# Shaping a minibinder against a phage-related protein

A phenylalanine on a target helix marks this site, with several side chains of the starting binder gathered around its ring. The target is a phage-related protein from Alphaproteobacteria, possibly a single domain of it, and the binder has 69 residues.

Target sequence: MSPTDTPLEFVGSSKDDLSEFPVPVKVCIGFALRAAQKGKKHPDARPLKGFHGAGVVEIVSDFDGDTFRAVYTIKLKGMVYVLHAFQKKSKSGIQTPKTEIDLIKSRLKDAMALYEEAMEGSNEKASKHKEQRQRIRRPRPAKR

Starting binder: EEELKELAKEFKKNGKTKKSRKKIIEKAVKLMSPDFFKDIIFDKKDPNGKKKFENAIFKFLADIYKKLQ

Predicted starting complex, target first:
Amino acid sequence: MSPTDTPLEFVGSSKDDLSEFPVPVKVCIGFALRAAQKGKKHPDARPLKGFHGAGVVEIVSDFDGDTFRAVYTIKLKGMVYVLHAFQKKSKSGIQTPKTEIDLIKSRLKDAMALYEEAMEGSNEKASKHKEQRQRIRRPRPAKR
Amino acid sequence: EEELKELAKEFKKNGKTKKSRKKIIEKAVKLMSPDFFKDIIFDKKDPNGKKKFENAIFKFLADIYKKLQ
């Protein structure tokens, strides 16, 4: 039986970036990430525009006239990946800057690669063992 | 989500005494992993870090309660 909490992984500098946010913002995001670890979606988490179907959500937290965003995954079973944390100043307009979107896209690719490696980790070792051992091991039936 | 909503209601009803506030903080911390709390939220170099964290929790719960109304 699996544990009740899914592991939390931070891609790139997302942990350091998140750590720089005001404490009230970090508290808000912390609860959202904990909900994701329990297989639940925080009511204020919304699908990130432009990532439809990819299971990428953002949580938005306002503090002192500034807007802070954390972007993370919810569809990669067994892992929660935090992709990006950034501030959007009120004078920067409403839309997320392209540079942030491009970074999120890049980190999503990284997270998916990490996820595939994690899911294939035991298979990777088994495959590597099988390829290396087919020449040199004669299996003993009693083992298996 | 539902645990946070119930805690927000508890804070609204019982969050006036020092003892009740401490208990609410303990419950809120259980809704976060200790490593997430230590690694990301709490800055021990700030002599007011604990107070800032607790006040942030109370503000968050108050904001949730307002949204429930």

That phenylalanine, the target's F31, lies in a largely nonpolar stretch with V23, P24, V27, C28 and G30. Strand residues L8 and F10 extend the surface, and K15 and D44 form salt bridges with the binder.

All structures here are computed rather than measured, as is every verdict that a mutation helps, harms or leaves binding alone. Each mutant is compared with the parent, the best design so far, and a mutation is carried forward only where stated.

## 1. F to W at position 60

Changing F to W at position 60 is predicted to weaken binding. In the parent, this helix 4 ring rests against the target's V27, C28 and F31. The mutant yields no reliable bound model, so crowding by the larger indole is only a possible explanation.

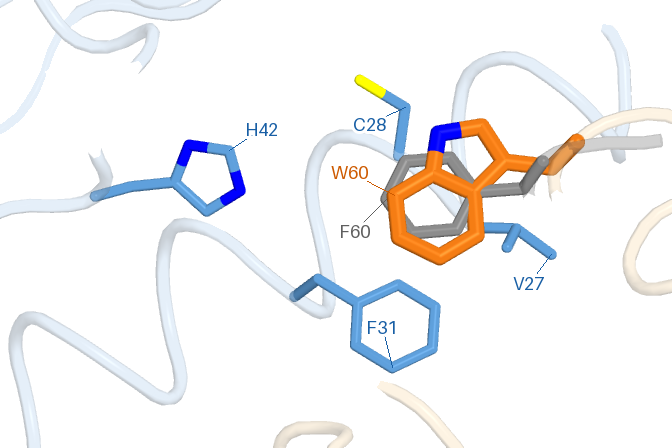
F to W at position 60, with the old side chain in gray, the new one in orange and target V27, C28, F31 and H42 in blue. Dashes in these pictures mark polar contacts in a single prediction; the description keeps to bonds found in a majority of the models.

## 2. I to E at position 41

With I to E at position 41, predicted binding is essentially unchanged. The helix 3 isoleucine lies against target K26 and V27, whereas glutamate finds no lasting partner. Binder S33 picks up contacts with target G30, L33 and R34, which may offset that loss and smaller ones elsewhere.

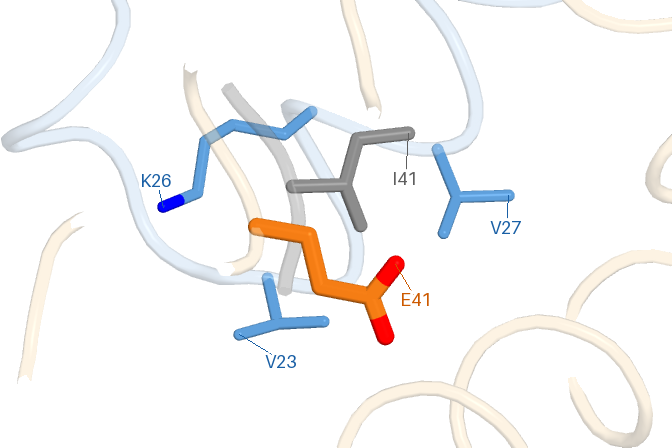
I to E at position 41, with target V23, K26 and V27.

## 3. M to I at position 32

M to I at position 32 makes little difference in silico. This helix 2 side chain trades target V27 for G30 while staying against target F31. Both residues are hydrophobic, and the branched one appears to serve about equally well in this parent.

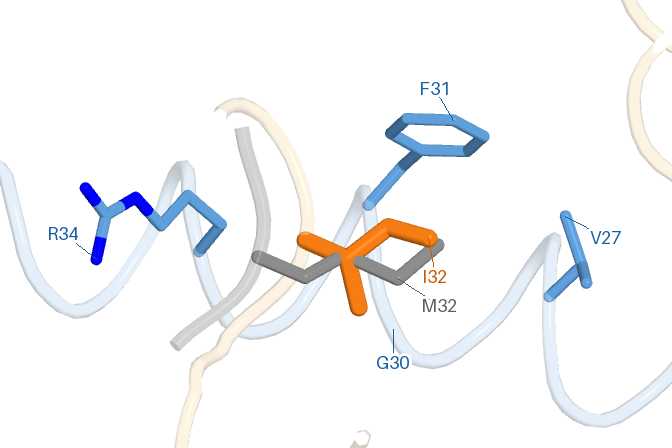
M to I at position 32, beside target V27, G30, F31 and R34.

## 4. I to Y at position 57

I to Y at position 57 is expected to reduce affinity sharply. From helix 4, isoleucine meets target V27 and F31. The mutant cannot be placed on the target with confidence; plausibly, a long ring with a polar tip does not fit this nonpolar space.

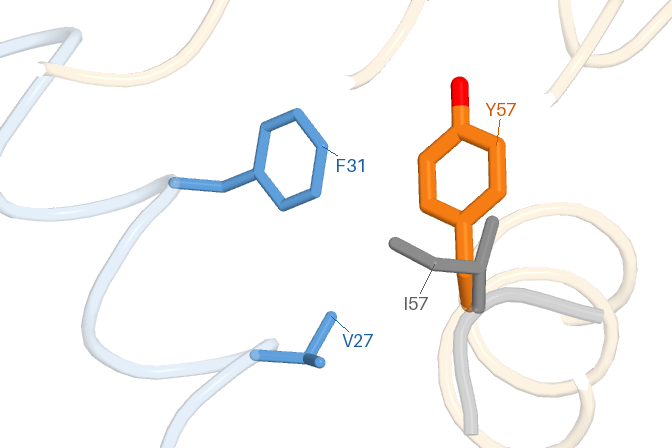
I to Y at position 57, with target V27 and F31.

## 5. A to I at position 56

The mutant with A to I at position 56 underperforms in silico. Alanine's methyl group, on helix 4, nestles against target V23, P24 and V27. No dependable complex emerges with isoleucine, which may simply be too bulky for such a close approach.

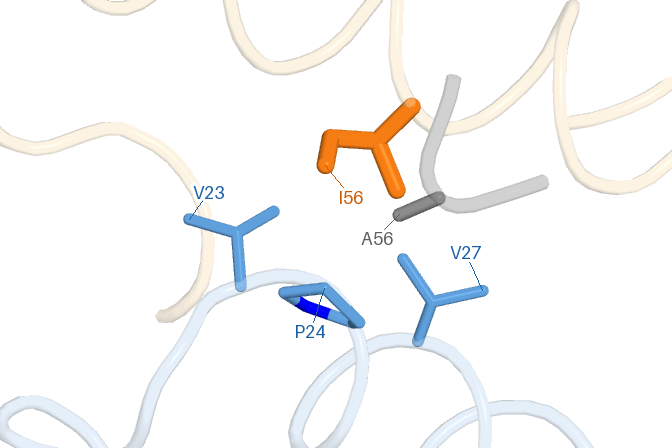
A to I at position 56, near target V23, P24 and V27.

## 6. A to Q at position 28

A to Q at position 28 is predicted to impair binding severely. The helix 2 alanine only grazes target F31, and the mutant's placement is uncertain. A longer, polar side chain might disturb the hydrophobic cluster around that ring or the binder's own fold.

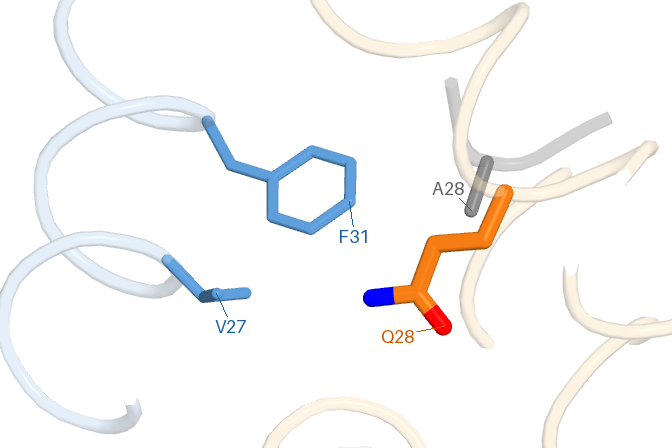
A to Q at position 28, alongside target V27 and F31.

## 7. L to R at position 31

Predicted affinity holds roughly steady with L to R at position 31. Both side chains reach from binder helix 2 to target F31. Arginine's aliphatic stem can probably stand in for leucine while its charged end stays in water.

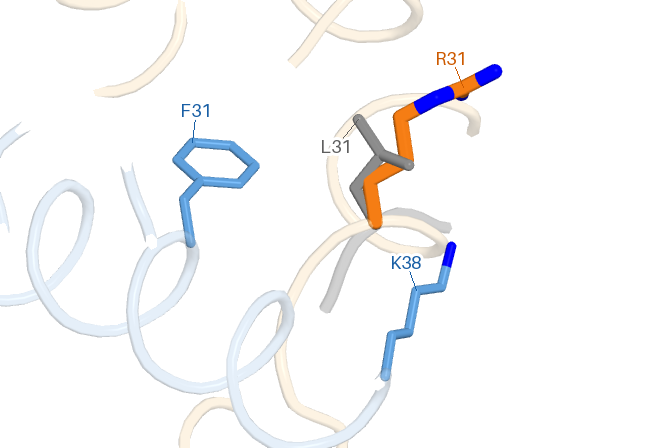
L to R at position 31, with target F31 and K38.

## 8. D to E at position 39

D to E at position 39 leaves modelled binding about where it was. Either acid, on helix 3, forms a salt bridge with target K15. The longer glutamate also lies along that lysine, but binder F36 loses touch with target L8, and no net benefit appears.

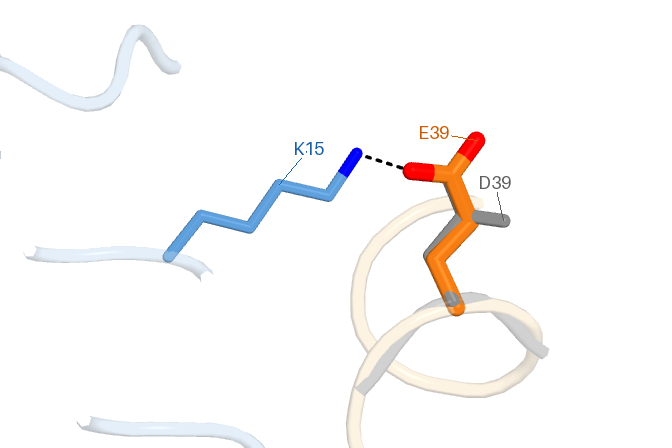
D to E at position 39, opposite target K15.

## 9. F to W at position 36

F to W at position 36 is expected to enhance affinity, and this mutant becomes the parent. On helix 3, phenylalanine covers target L8, F10, G30 and L33. Tryptophan keeps these, extends to R34 and Q37, and hydrogen bonds to Q37. A broad ring with an NH donor seems well suited to a nonpolar patch with a polar rim.

The interface also shifts. Binder P34 and F37 now meet target R34, and F37 reaches target F31. Binder M32 and F53 leave target V27, and I57 leaves target F31.

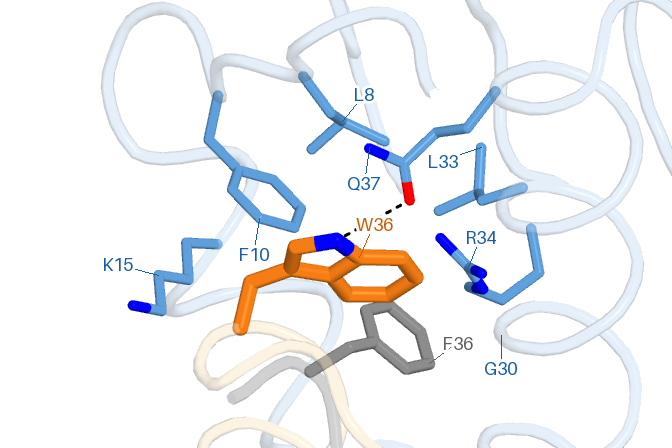
F to W at position 36, amid target L8, F10, K15, G30, L33, R34 and Q37.

## 10. M to L at position 32

M to L at position 32 underperforms the new parent in silico. Leucine still touches target F31, and binder L31 gains a backbone hydrogen bond to target R34, but binder F37 loses target F31 and R34. Since isoleucine is tolerated in the earlier parent, the cost may lie in leucine's particular shape or in the shifted surroundings.

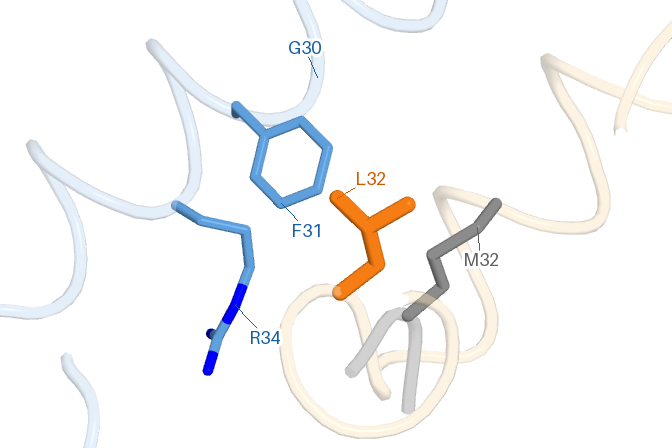
M to L at position 32, with target G30, F31 and R34.

## 11. I to L at position 57

I to L at position 57 is predicted to strengthen binding greatly, and it is carried forward. Isoleucine contacts target V27, while leucine only brushes target F31, so direct contact does not explain the gain. Binder F53 returns to V27, and binder L31 forms a backbone hydrogen bond to target R34. Leucine, with its higher helix propensity and different branching, may seat the helices better without tyrosine's bulk.

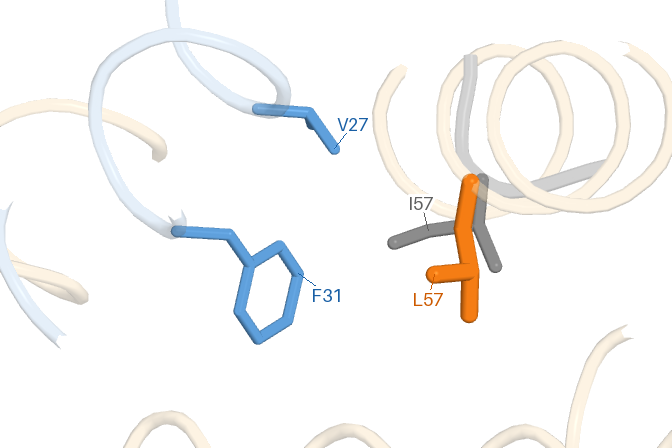
I to L at position 57, next to target V27 and F31.

## 12. L to A at position 4

A large drop in affinity is expected from L to A at position 4. Leucine reaches from helix 1 to target F31; alanine falls short, and binder M32 loses that ring too. Binder E1 gains target H42, apparently poor compensation for the thinner hydrophobic cover.

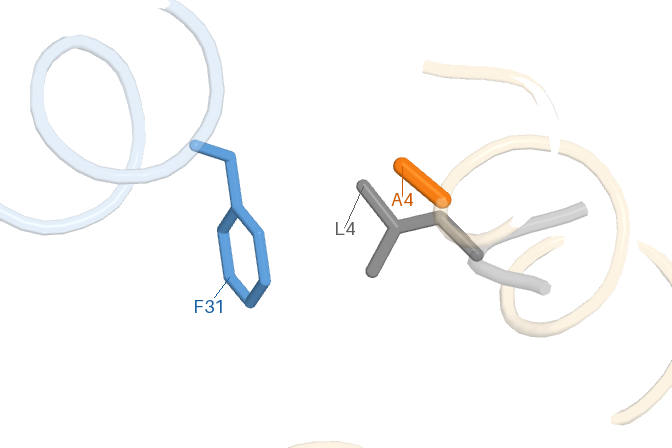
L to A at position 4, facing target F31.

## 13. L to F at position 31

The mutant carrying L to F at position 31 underperforms by a wide margin in silico. It retains both the contact with target F31 and the backbone hydrogen bond to target R34, so the contacts offer no explanation. Given the earlier tolerance of flexible arginine, a wide, rigid ring may be the difficulty.

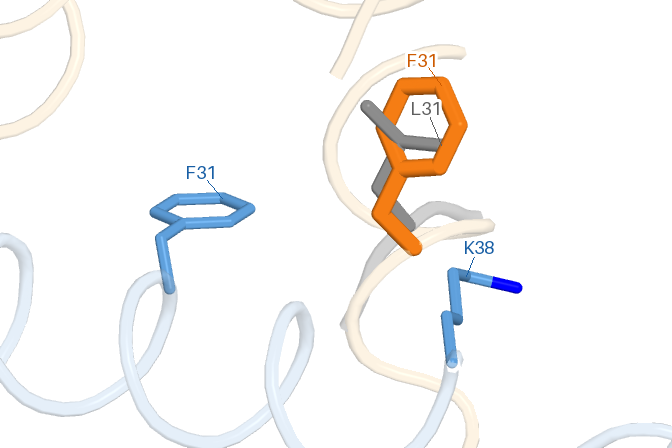
L to F at position 31, with target F31 and K38.

## 14. F to L at position 37

F to L at position 37 is predicted to weaken binding markedly. The helix 3 phenylalanine spans target G30, F31 and R34, but leucine misses F31. Binder L31 also loses its hydrogen bond to R34. A new salt bridge between binder E3 and target K38 seems no substitute for the aromatic contact.

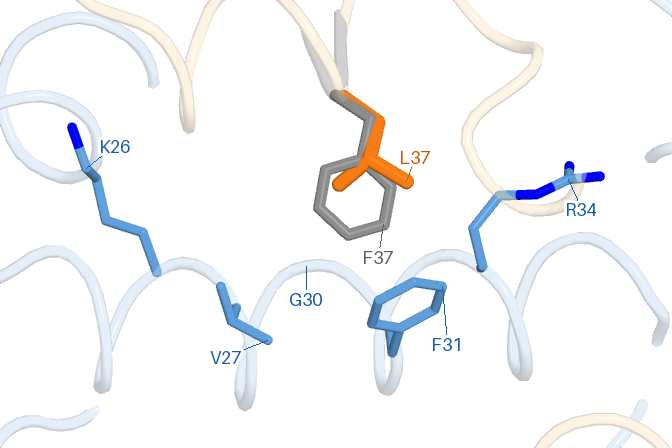
F to L at position 37, near target K26, V27, G30, F31 and R34.

## 15. A to Q at position 56

With A to Q at position 56, binding is predicted to be strongly impaired. Glutamine still meets target V23 and P24, but other helix 4 contacts break: binder F53 with target V27, binder F60 with target F31, and the salt bridge from binder K67 to target D44. Together with the isoleucine mutant, this suggests that larger side chains here displace the helix.

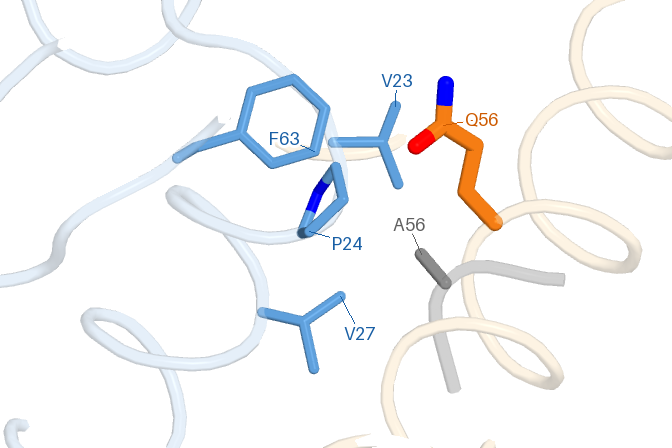
A to Q at position 56, with target V23, P24, V27 and F63.

## 16. W to M at position 36

W to M at position 36 is expected to reduce affinity. Methionine keeps target F10, G30 and L33 and adds K26 and I29, but gives up L8, R34 and Q37, including the hydrogen bond. Neighboring binder L31 and P34 also lose their links to R34. The slim chain apparently cannot bridge the patch as the indole does.

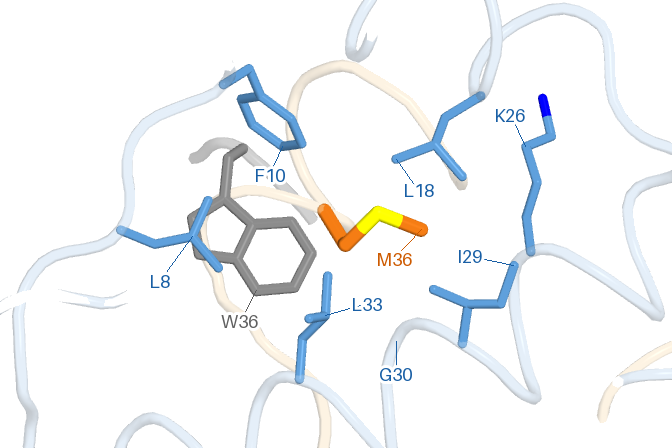
W to M at position 36, among target L8, F10, L18, K26, I29, G30 and L33.

## 17. E to P at position 3

The mutant with E to P at position 3 outperforms the parent in silico and replaces it. Neither residue makes a persistent target contact, so the interface does not account for the result. Proline is often tolerated in a helix's first turn and may steady helix 1 beside binder L4.

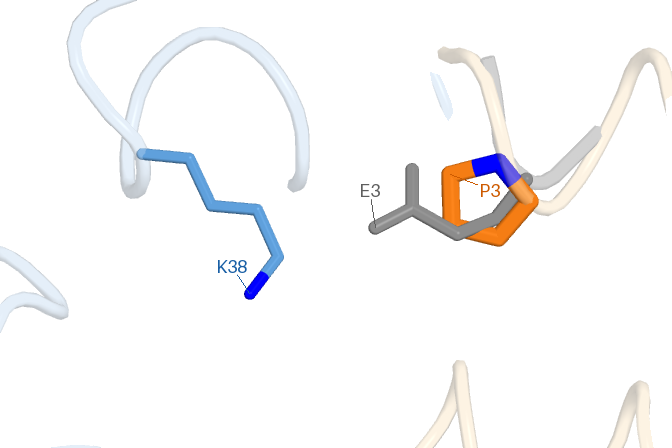
E to P at position 3, with target K38.

## 18. L to F at position 31

In the proline-containing parent, L to F at position 31 is predicted to impair binding. The ring again preserves leucine's contacts with target F31 and R34. This time binder M32 loses target F31 while binder E1 gains target P43, consistent with the ring crowding its neighbor.

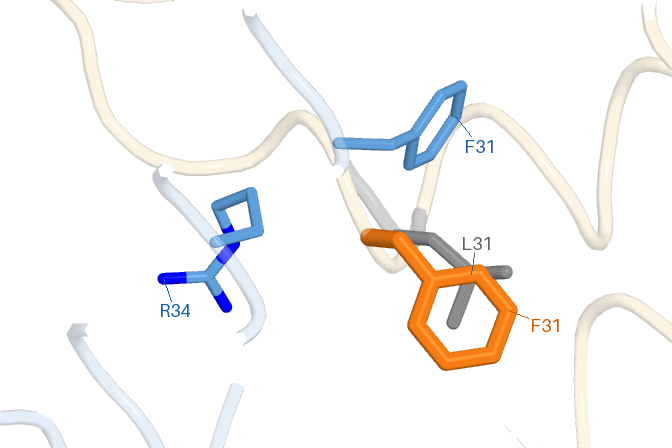
L to F at position 31, beside target F31 and R34.

## 19. F to H at position 60

F to H at position 60 is predicted to weaken binding. Histidine stays against target V27 and C28 but loses target F31, probably because it is smaller and more polar. As tryptophan also underperforms in silico, phenylalanine appears to have the fitting size and character.

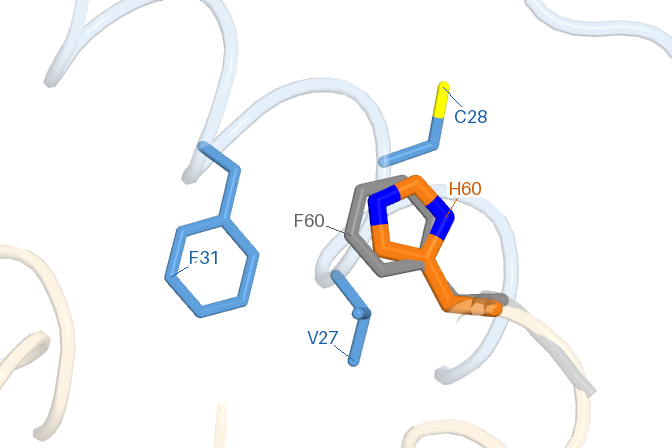
F to H at position 60, with target V27, C28 and F31.

## The resulting design

The best design combines E to P at position 3, F to W at position 36 and I to L at position 57. Its interface is modelled with confidence, and it is predicted to bind far better than the starting binder.

Final binder: EEPLKELAKEFKKNGKTKKSRKKIIEKAVKLMSPDWFKDIIFDKKDPNGKKKFENALFKFLADIYKKLQ

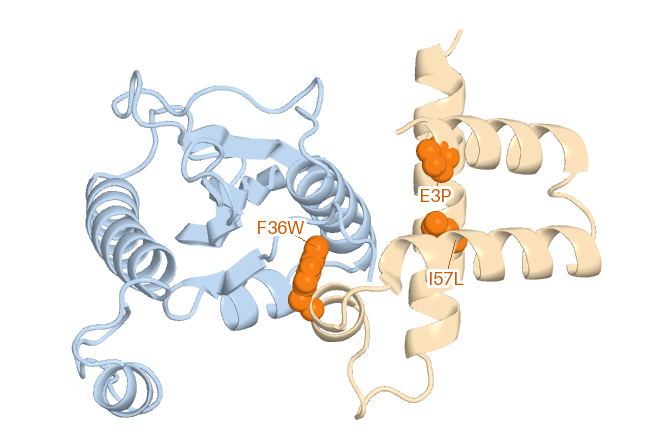
The whole final complex, with the target in pale blue, the binder in pale orange and side chains that differ from the start as orange spheres.

## What this target wants

The predictions favor close nonpolar cover around target F31, supplied by binder L4, L31, M32, F37 and F60. They prefer phenylalanine to the alternatives tried at 37 and 60, and tryptophan at binder position 36, spanning from target L8 and F10 to a hydrogen bond with Q37. Alanine is favored at binder positions 28 and 56, leucine at 57 and proline at 3, although the last two contribute little or no direct contact.

There appears to be more freedom at binder position 41 and in the choice of acid at 39, opposite target K15, though both were tested only in the starting design. The predictions argue against enlarging either alanine, placing a ring at binder position 31 or tyrosine at 57, and shortening the side chains that reach target F31.